Designing a minibinder against a YraN family protein from Timonella senegalensis

Target sequence: MNQTSVPAPRAPKTRPAANNPHPQAKPASPEQTDPAQRGPQGNEPVRSVQLRNRQDVGVFGELLAARTLEMGGYVILERNWRGKGDLRGELDIIAQHGDTVCFVEVKTRATALLSSPAEAVTEKKLAALSRLAGAWLSNRDSYTPFVRIDVITVRVDLEPDTRILRGAVVSHLEDVTSWR

Starting binder sequence: MIRKIKVTVNGETLVWEVEEKDIPRKIENVKEGLKRAIEKGWSPEFIEMAAKLLAKMEEIKNE

The predicted pose of the binder on its target:
């Protein structure tokens, strides 16, 4: 159920030319401490990540799931892939590890309370994911000897008043079709 | 048994919940991911997080 209507690039930073249309400030001469070197600032902001609503939470969860997969040696092939025609729904992440393609459903919650076990995926959801996976595979040029459906759950820990991210708990449940 | 592998980087805490029987395999997976991240020049934060996860899993494996 993840929404990707807005990638929230928590990295505000290539402060483009949001220069001041409001005048008076002369463009500061950089003090010759020019950015001759792009330091390792990347475009990440200084650790203050705020997840203000369900959409922010969902977007963050998908990003963290993709990072989790990458830390585990997976290569991300697709994010938020939708089938064509009458096929409804989307695959949150399609990733490859070795000769296996994994179709990964991401479930994200913003709860400070419960250390709940991983939630099961309903049979209806599994069937929908399987249909989407089949559609993606039918358009692929490469031979794919093994496939799997996985679930990654993400629970984010937010400061109650500010909703600034303090941490996250990730579980990667491999091959959920064999959990029956 | 599920083990919780907790690391903190830049004040943010990440916890992986991993079945203990899977830890040796997850160690090899993270070594692979770390190697790729270094080769591709990913952020120092990503590399530090992966390295810390690896170290914690090695500690658990050697208990």

Nothing here has been tested in the laboratory: every structure and every effect on binding is a computed prediction.

1. Binder Lys26 forms a salt bridge with target Glu174, binder Glu45 has no lasting target contact, and binder Phe46 rests against target Arg67, Glu70 and Met71. Is the K26A, E45D, F46L variant a weaker or stronger partner for the target? Result: Much weaker, by prediction. The variant cannot be placed reliably on the target, so its contacts are unknown. Losing a charge pair and an aromatic ring together may be responsible, but no single change can be blamed. The starting design remains the incumbent, the best so far.

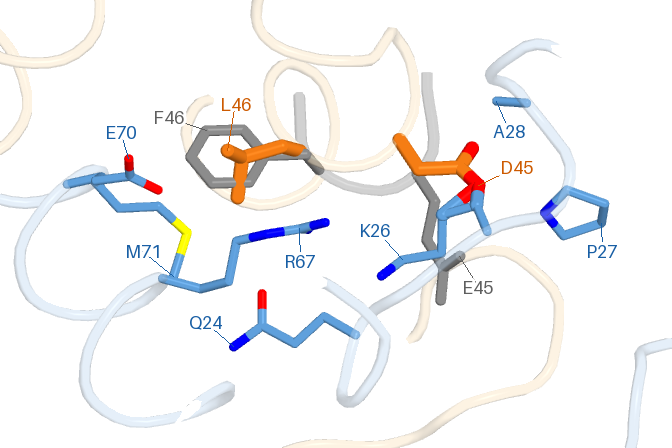
F46L and E45D, with old side chains in gray, new ones in orange and target residues, including Arg67, Glu70 and Met71, in blue. Dashes in these pictures mark polar contacts in a single prediction; the text goes by what most predictions agree on, which may be fewer bonds.

2. Phe46, in the binder's second helix, lies against target Arg67, Glu70 and Met71. If we make F46H, do we lose affinity? Result: No, we gain predicted affinity, and this variant becomes the incumbent. The binder shifts, and His46 hydrogen-bonds to Arg67 while staying against Met71. Histidine may suit this partly charged patch because it combines a flat ring with polar nitrogens.

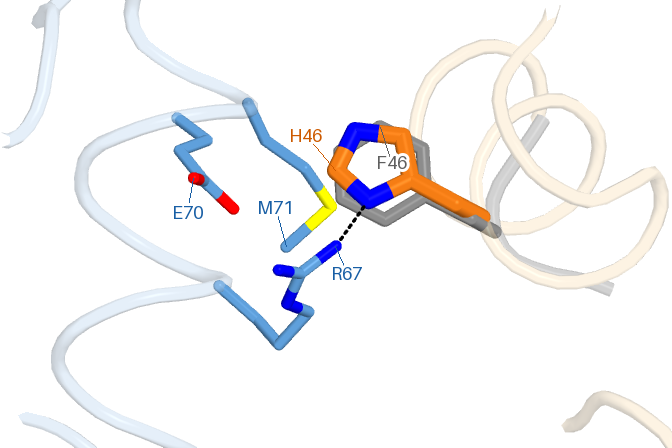
F46H beside target Arg67, Glu70 and Met71.

3. Binder Lys4 sits near the like charge of target Arg155, binder Val15 makes backbone hydrogen bonds with target Ala168 and Val170 and touches Val169, and binder Asn29 meets target Gly72. Does the K4R, V15T, N29E variant bind more tightly than the incumbent? Result: Yes, more tightly in the model, and all three changes carry forward. Arg4 and Thr15 repeat the old contacts. Glu29 adds packing against target His97, though it approaches the like charge of target Glu174. That packing may help, but this step cannot separate the changes.

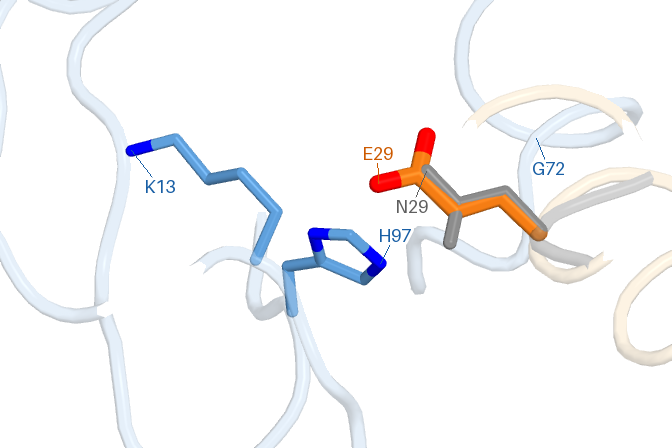
N29E near target Gly72 and His97, with the old binder laid onto the new pose.

4. Glu17, on the binder's second strand, forms a salt bridge with target Arg155, touches Val169, and hydrogen-bonds to Ser171 and the Val170 backbone. Does E17D make a better or a worse binder? Result: A far worse binder, as predicted, so Glu17 stays. Asp17 keeps only the backbone bond. The binder moves, its Thr13 and Leu14 lose contact with target Ala168, and its Arg4 finds the backbone of target Leu114. Aspartate has the same charge but is one carbon shorter, so reach probably matters here.

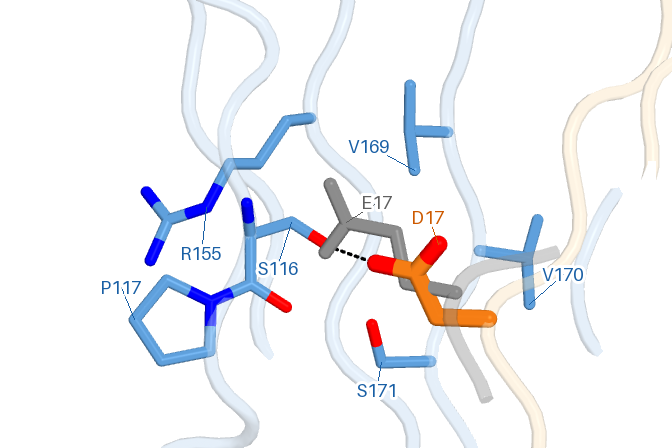
E17D with target Arg155, Val169, Val170 and Ser171.

5. Binder Thr15 pairs its backbone with target Ala168 and Val170 and touches Val169. Does the T15V variant hold on to the target more tightly? Result: Seemingly not; its predicted grip stays similar, and Thr15 is kept. Valine makes the same contacts despite a shift in pose. This reversal suggests that the gain in step 3 comes from K4R, N29E or both.

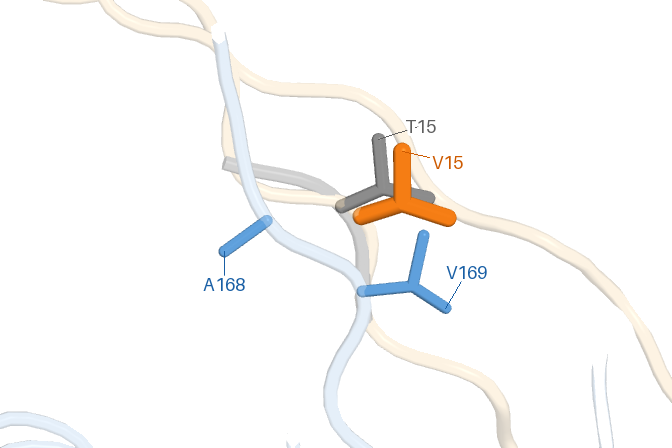
T15V beside target Ala168 and Val169.

6. Arg25, in the binder's first helix, forms a salt bridge with target Glu174. Is it true that R25Y would leave binding unaffected? Result: No, binding is predicted to drop, and the incumbent stands. The pose changes, and Tyr25 only grazes target His97. A neutral ring cannot replace the charge pair, which likely explains the loss.

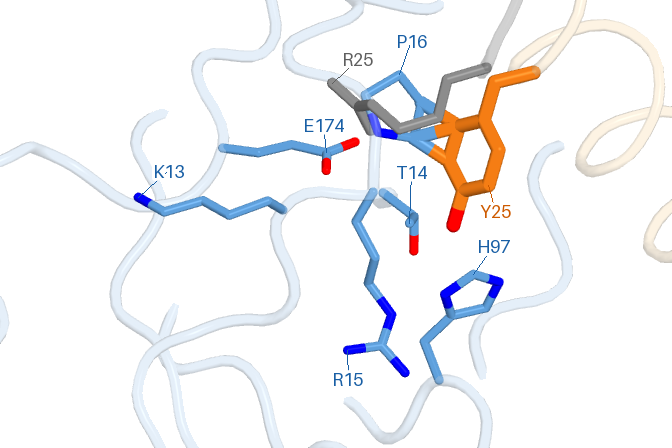
R25Y with target residues including His97 and Glu174.

7. Binder Thr15 leans on target Val169, between its backbone bonds to Ala168 and Val170. Is the T15G variant a weaker or stronger partner? Result: Apparently neither, as computed, so Thr15 remains. The binder shifts and Gly15 loses the Val169 contact, but both backbone bonds survive. With valine, threonine and glycine all comparable, this position seems to work mainly through its backbone.

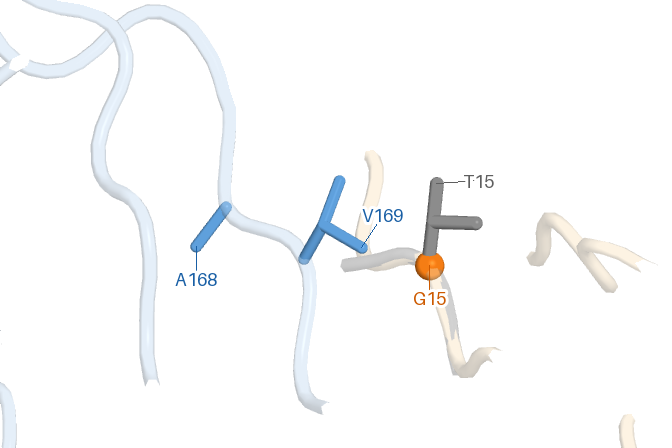
T15G beside target Ala168 and Val169.

8. Trp42, in the loop between the binder's helices, lies against target Glu70. If we make W42K, do we lose affinity? Result: No, predicted affinity rises, and W42K joins the incumbent. Lys42 forms a salt bridge with Glu70. In the adjusted pose, binder Glu12 also pairs with target Arg67, while binder Leu14 leaves target Ala168. A positive amine plausibly complements the acidic Glu70 better than a bulky aromatic ring does.

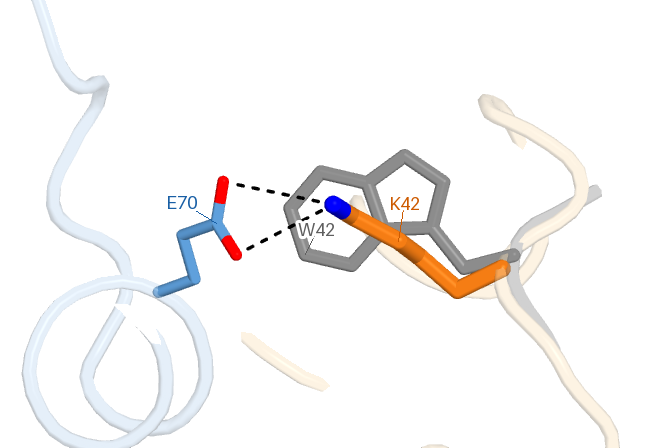
W42K beside target Glu70, with the old binder laid onto the new pose.

9. Leu14, on the binder's second strand, touches target Leu64. Does the L14W variant bind more tightly than the incumbent? Result: No, about as tightly in the model, so Leu14 stays. Trp14 reaches target Phe60, Leu64, Leu165, Gly167 and Ala168. Other contacts form with target Arg166 and Arg67, but binder Glu12 loses its salt bridge to Arg67. The gains and the loss may cancel.

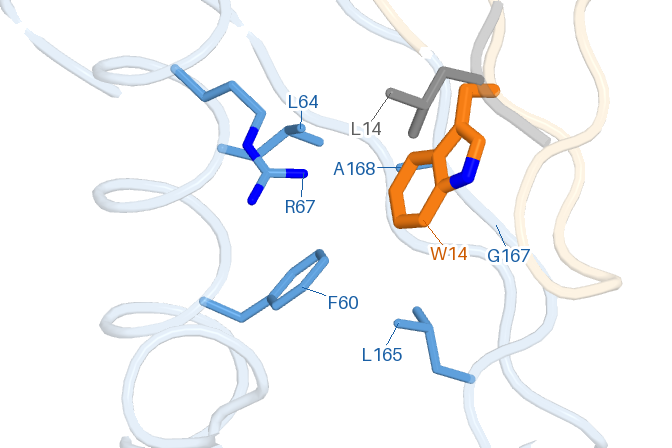
L14W among target Phe60, Leu64, Arg67, Leu165, Gly167 and Ala168.

10. Leu34, in the binder's first helix, only brushes target Met71. Would you expect L34V to give a better or a worse binder? Result: Neither; predicted binding stays comparable, and the incumbent is unchanged. Val34 is similarly peripheral, while a shift brings binder Arg36 against target Gly73. Neither side chain at position 34 seems to contribute much to the interface.

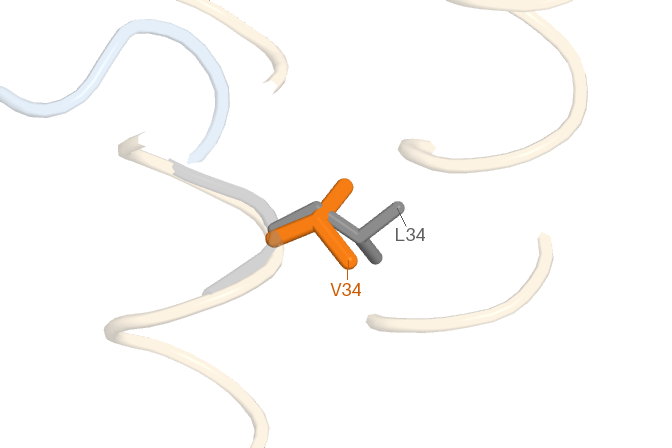
L34V, with no target residue close enough to be drawn.

11. Binder Trp16 hydrogen-bonds to target Thr68 and rests against Met71 and Val170. Binder Gly33 skims target Glu70 through Gly73, and binder Arg36 bonds to the backbone of target Gly73 and touches Val75. Does the W16F, G33L, R36S variant hold on more tightly? Result: Seemingly not; its predicted grip loosens greatly, and the changes are dropped. No dependable bound arrangement emerges. Lost hydrogen bonds at positions 16 and 36, or crowding at 33, could each contribute.

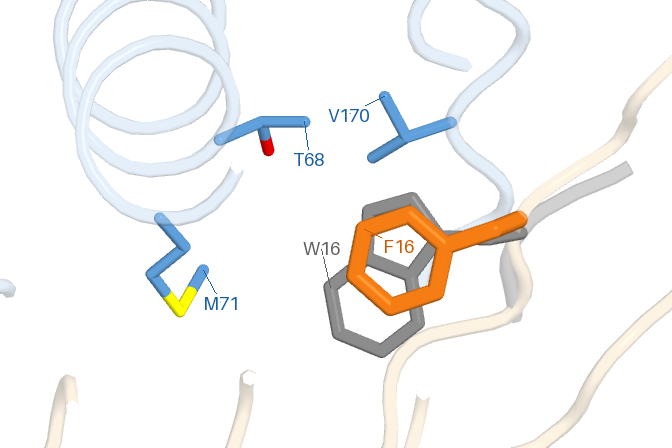
W16F with target Thr68, Met71 and Val170.

12. Gly33, in the binder's first helix, lightly meets target Glu70 through Gly73, where a target helix ends. Is it true that G33S would leave binding unaffected? Result: No, computed binding drops, so Gly33 stays. Ser33 hydrogen-bonds to the backbones of Glu70 and Met71, but binder Glu12, Glu17 and Glu29 lose their contacts with target Arg67, Ser171 and Gly72, respectively. Even a small side chain here may disturb the fit elsewhere.

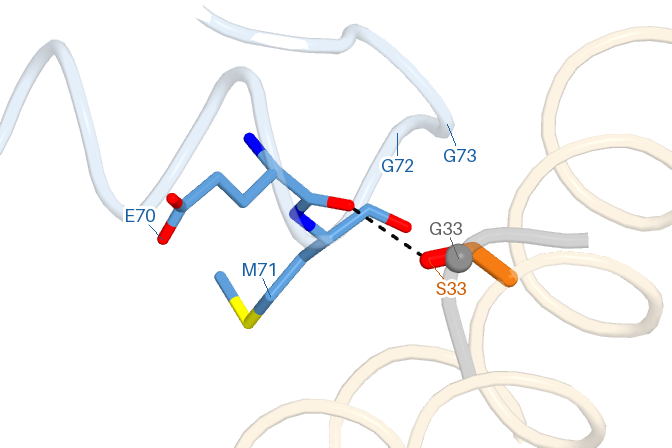
G33S beside target Glu70, Met71, Gly72 and Gly73.

13. Met57, in the binder's second helix, makes no consistent contact with the target. Is the M57L variant a weaker or stronger partner? Result: Apparently neither, by prediction, and Met57 is retained. Leu57 also stays off the interface, which is probably why this exchange of nonpolar side chains matters little.

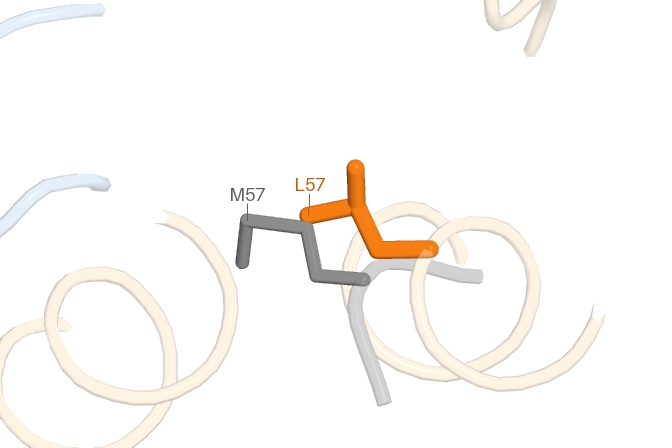
M57L, with no target residue near enough to be shown.

14. Binder Arg25 pairs with target Glu174, binder Glu29 touches target Gly72 and His97 near that same acid, and binder Gly33 skims target Glu70 through Gly73. If we make R25L, E29R and G33P, do we lose affinity? Result: Yes, predicted affinity falls steeply, and the incumbent stands. In a shifted pose, Leu25 is disengaged, Arg29 bonds to His97 and pairs with Glu174, and Pro33 meets Gly73. Binder Glu12 and Arg36 lose target Arg67 and Val75, respectively. Removing Arg25 and putting proline in a helix are both plausible costs that the new salt bridge fails to offset.

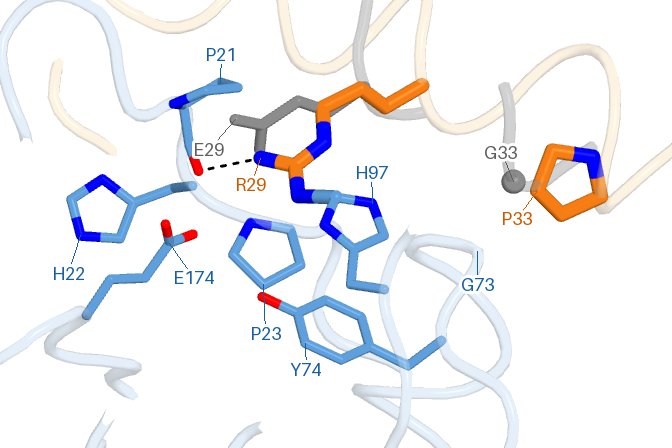
E29R and G33P with target residues including Gly73, His97 and Glu174.

15. Binder Trp16 contacts target Thr68, Met71 and Val170, binder Glu29 touches target Gly72 and His97, and binder Lys42 pairs with target Glu70. Does the W16Y, E29T, K42R variant bind more tightly than the incumbent? Result: No, far less tightly in the model, so none is kept. Tyr16 retains its neighbours but lacks the hydrogen bond to Thr68, Thr29 touches only His97, and Arg42 preserves the salt bridge. Binder Glu17 loses target Ser171, and binder Leu53 leaves target Met71. These modest differences do not clearly explain so large a drop.

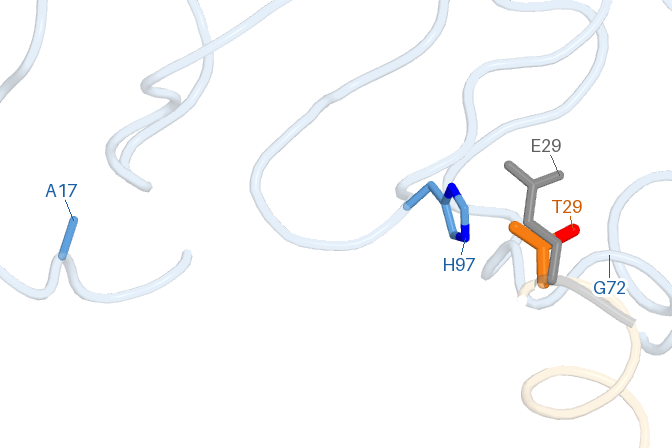
E29T near target Ala17, Gly72 and His97.

16. Arg36, in the binder's first helix, hydrogen-bonds to the backbone of target Gly73 and lies against Val75. Does R36N turn this into a better or a worse binder? Result: Neither; it is predicted to stay comparable, and Arg36 remains. Asn36 merely grazes Gly73, so the arginine's contacts appear dispensable.

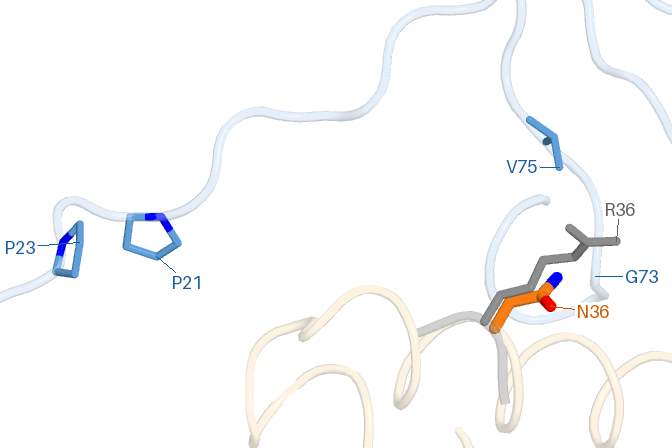
R36N with target residues including Gly73 and Val75.

17. Binder Leu14 touches target Leu64, binder Trp16 contacts target Thr68, Met71 and Val170, and binder Glu32 brushes target Gly73. Does the L14F, W16Y, E32D variant hold on more tightly? Result: Seemingly not; its modelled grip stays similar, and the incumbent is kept. The pose shifts, Phe14 adds target Gly167 and Ala168, Tyr16 bonds to Thr68 but leaves Met71, and Asp32 disengages. As in step 9, binder Glu12 trades its salt bridge for other contacts. Tyrosine is evidently tolerated at position 16 in this company, so W16Y alone may not explain step 15.

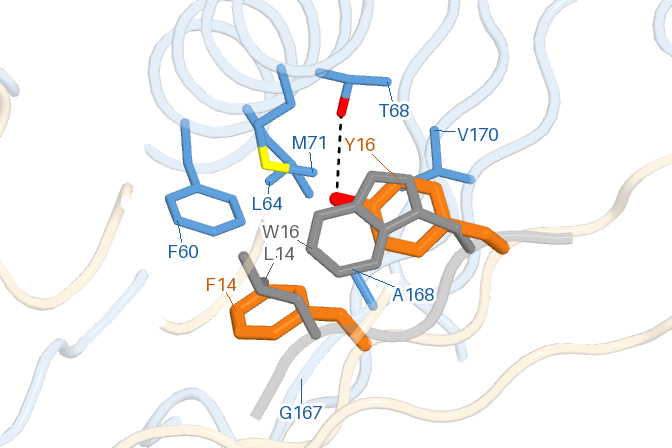
W16Y and L14F with target residues including Leu64, Thr68, Met71, Ala168 and Val170.

The best design overall is the incumbent from step 8, which carries K4R, V15T, N29E, W42K and F46H. It is predicted to bind far better than the starting design, and its interface is modelled with confidence.

Final binder sequence: MIRRIKVTVNGETLTWEVEEKDIPRKIEEVKEGLKRAIEKGKSPEHIEMAAKLLAKMEEIKNE

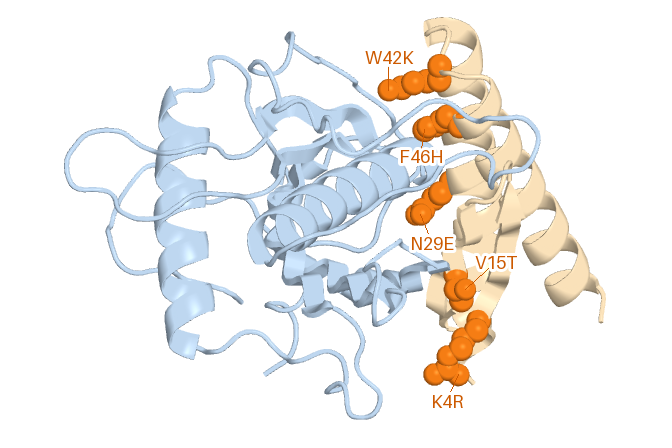
The whole final complex, with the target in pale blue, the binder in pale orange and side chains that differ from the start as orange spheres.

The predictions favor a binder whose second strand pairs with target Ala168 and Val170 through the backbone of positions 13, 15 and 17. The side chain at 15 matters little, whereas 17 is best left as glutamate, long enough to reach target Arg155 and Ser171. Binder position 14 accepts leucine or an aromatic residue against target Leu64, with no evident reward for extra bulk. At binder position 16, a ring that can hydrogen-bond to target Thr68 appears suitable, though no step isolates it.

Around the binder's helices, the predictions favor complementary charge and polarity: Arg25, with Lys26 alongside, facing target Glu174, Lys42 facing target Glu70, and histidine in place of phenylalanine at 46. Nonpolar binder residues Met49, Ala50 and Leu53 cover target Met71, and glycine suits the close approach at binder position 33. Binder positions 34, 36 and 57 tolerate the single changes tried. The predictions argue against shortening Glu17, removing the positive charge at 25, or adding a side chain at 33, even one that makes hydrogen bonds of its own.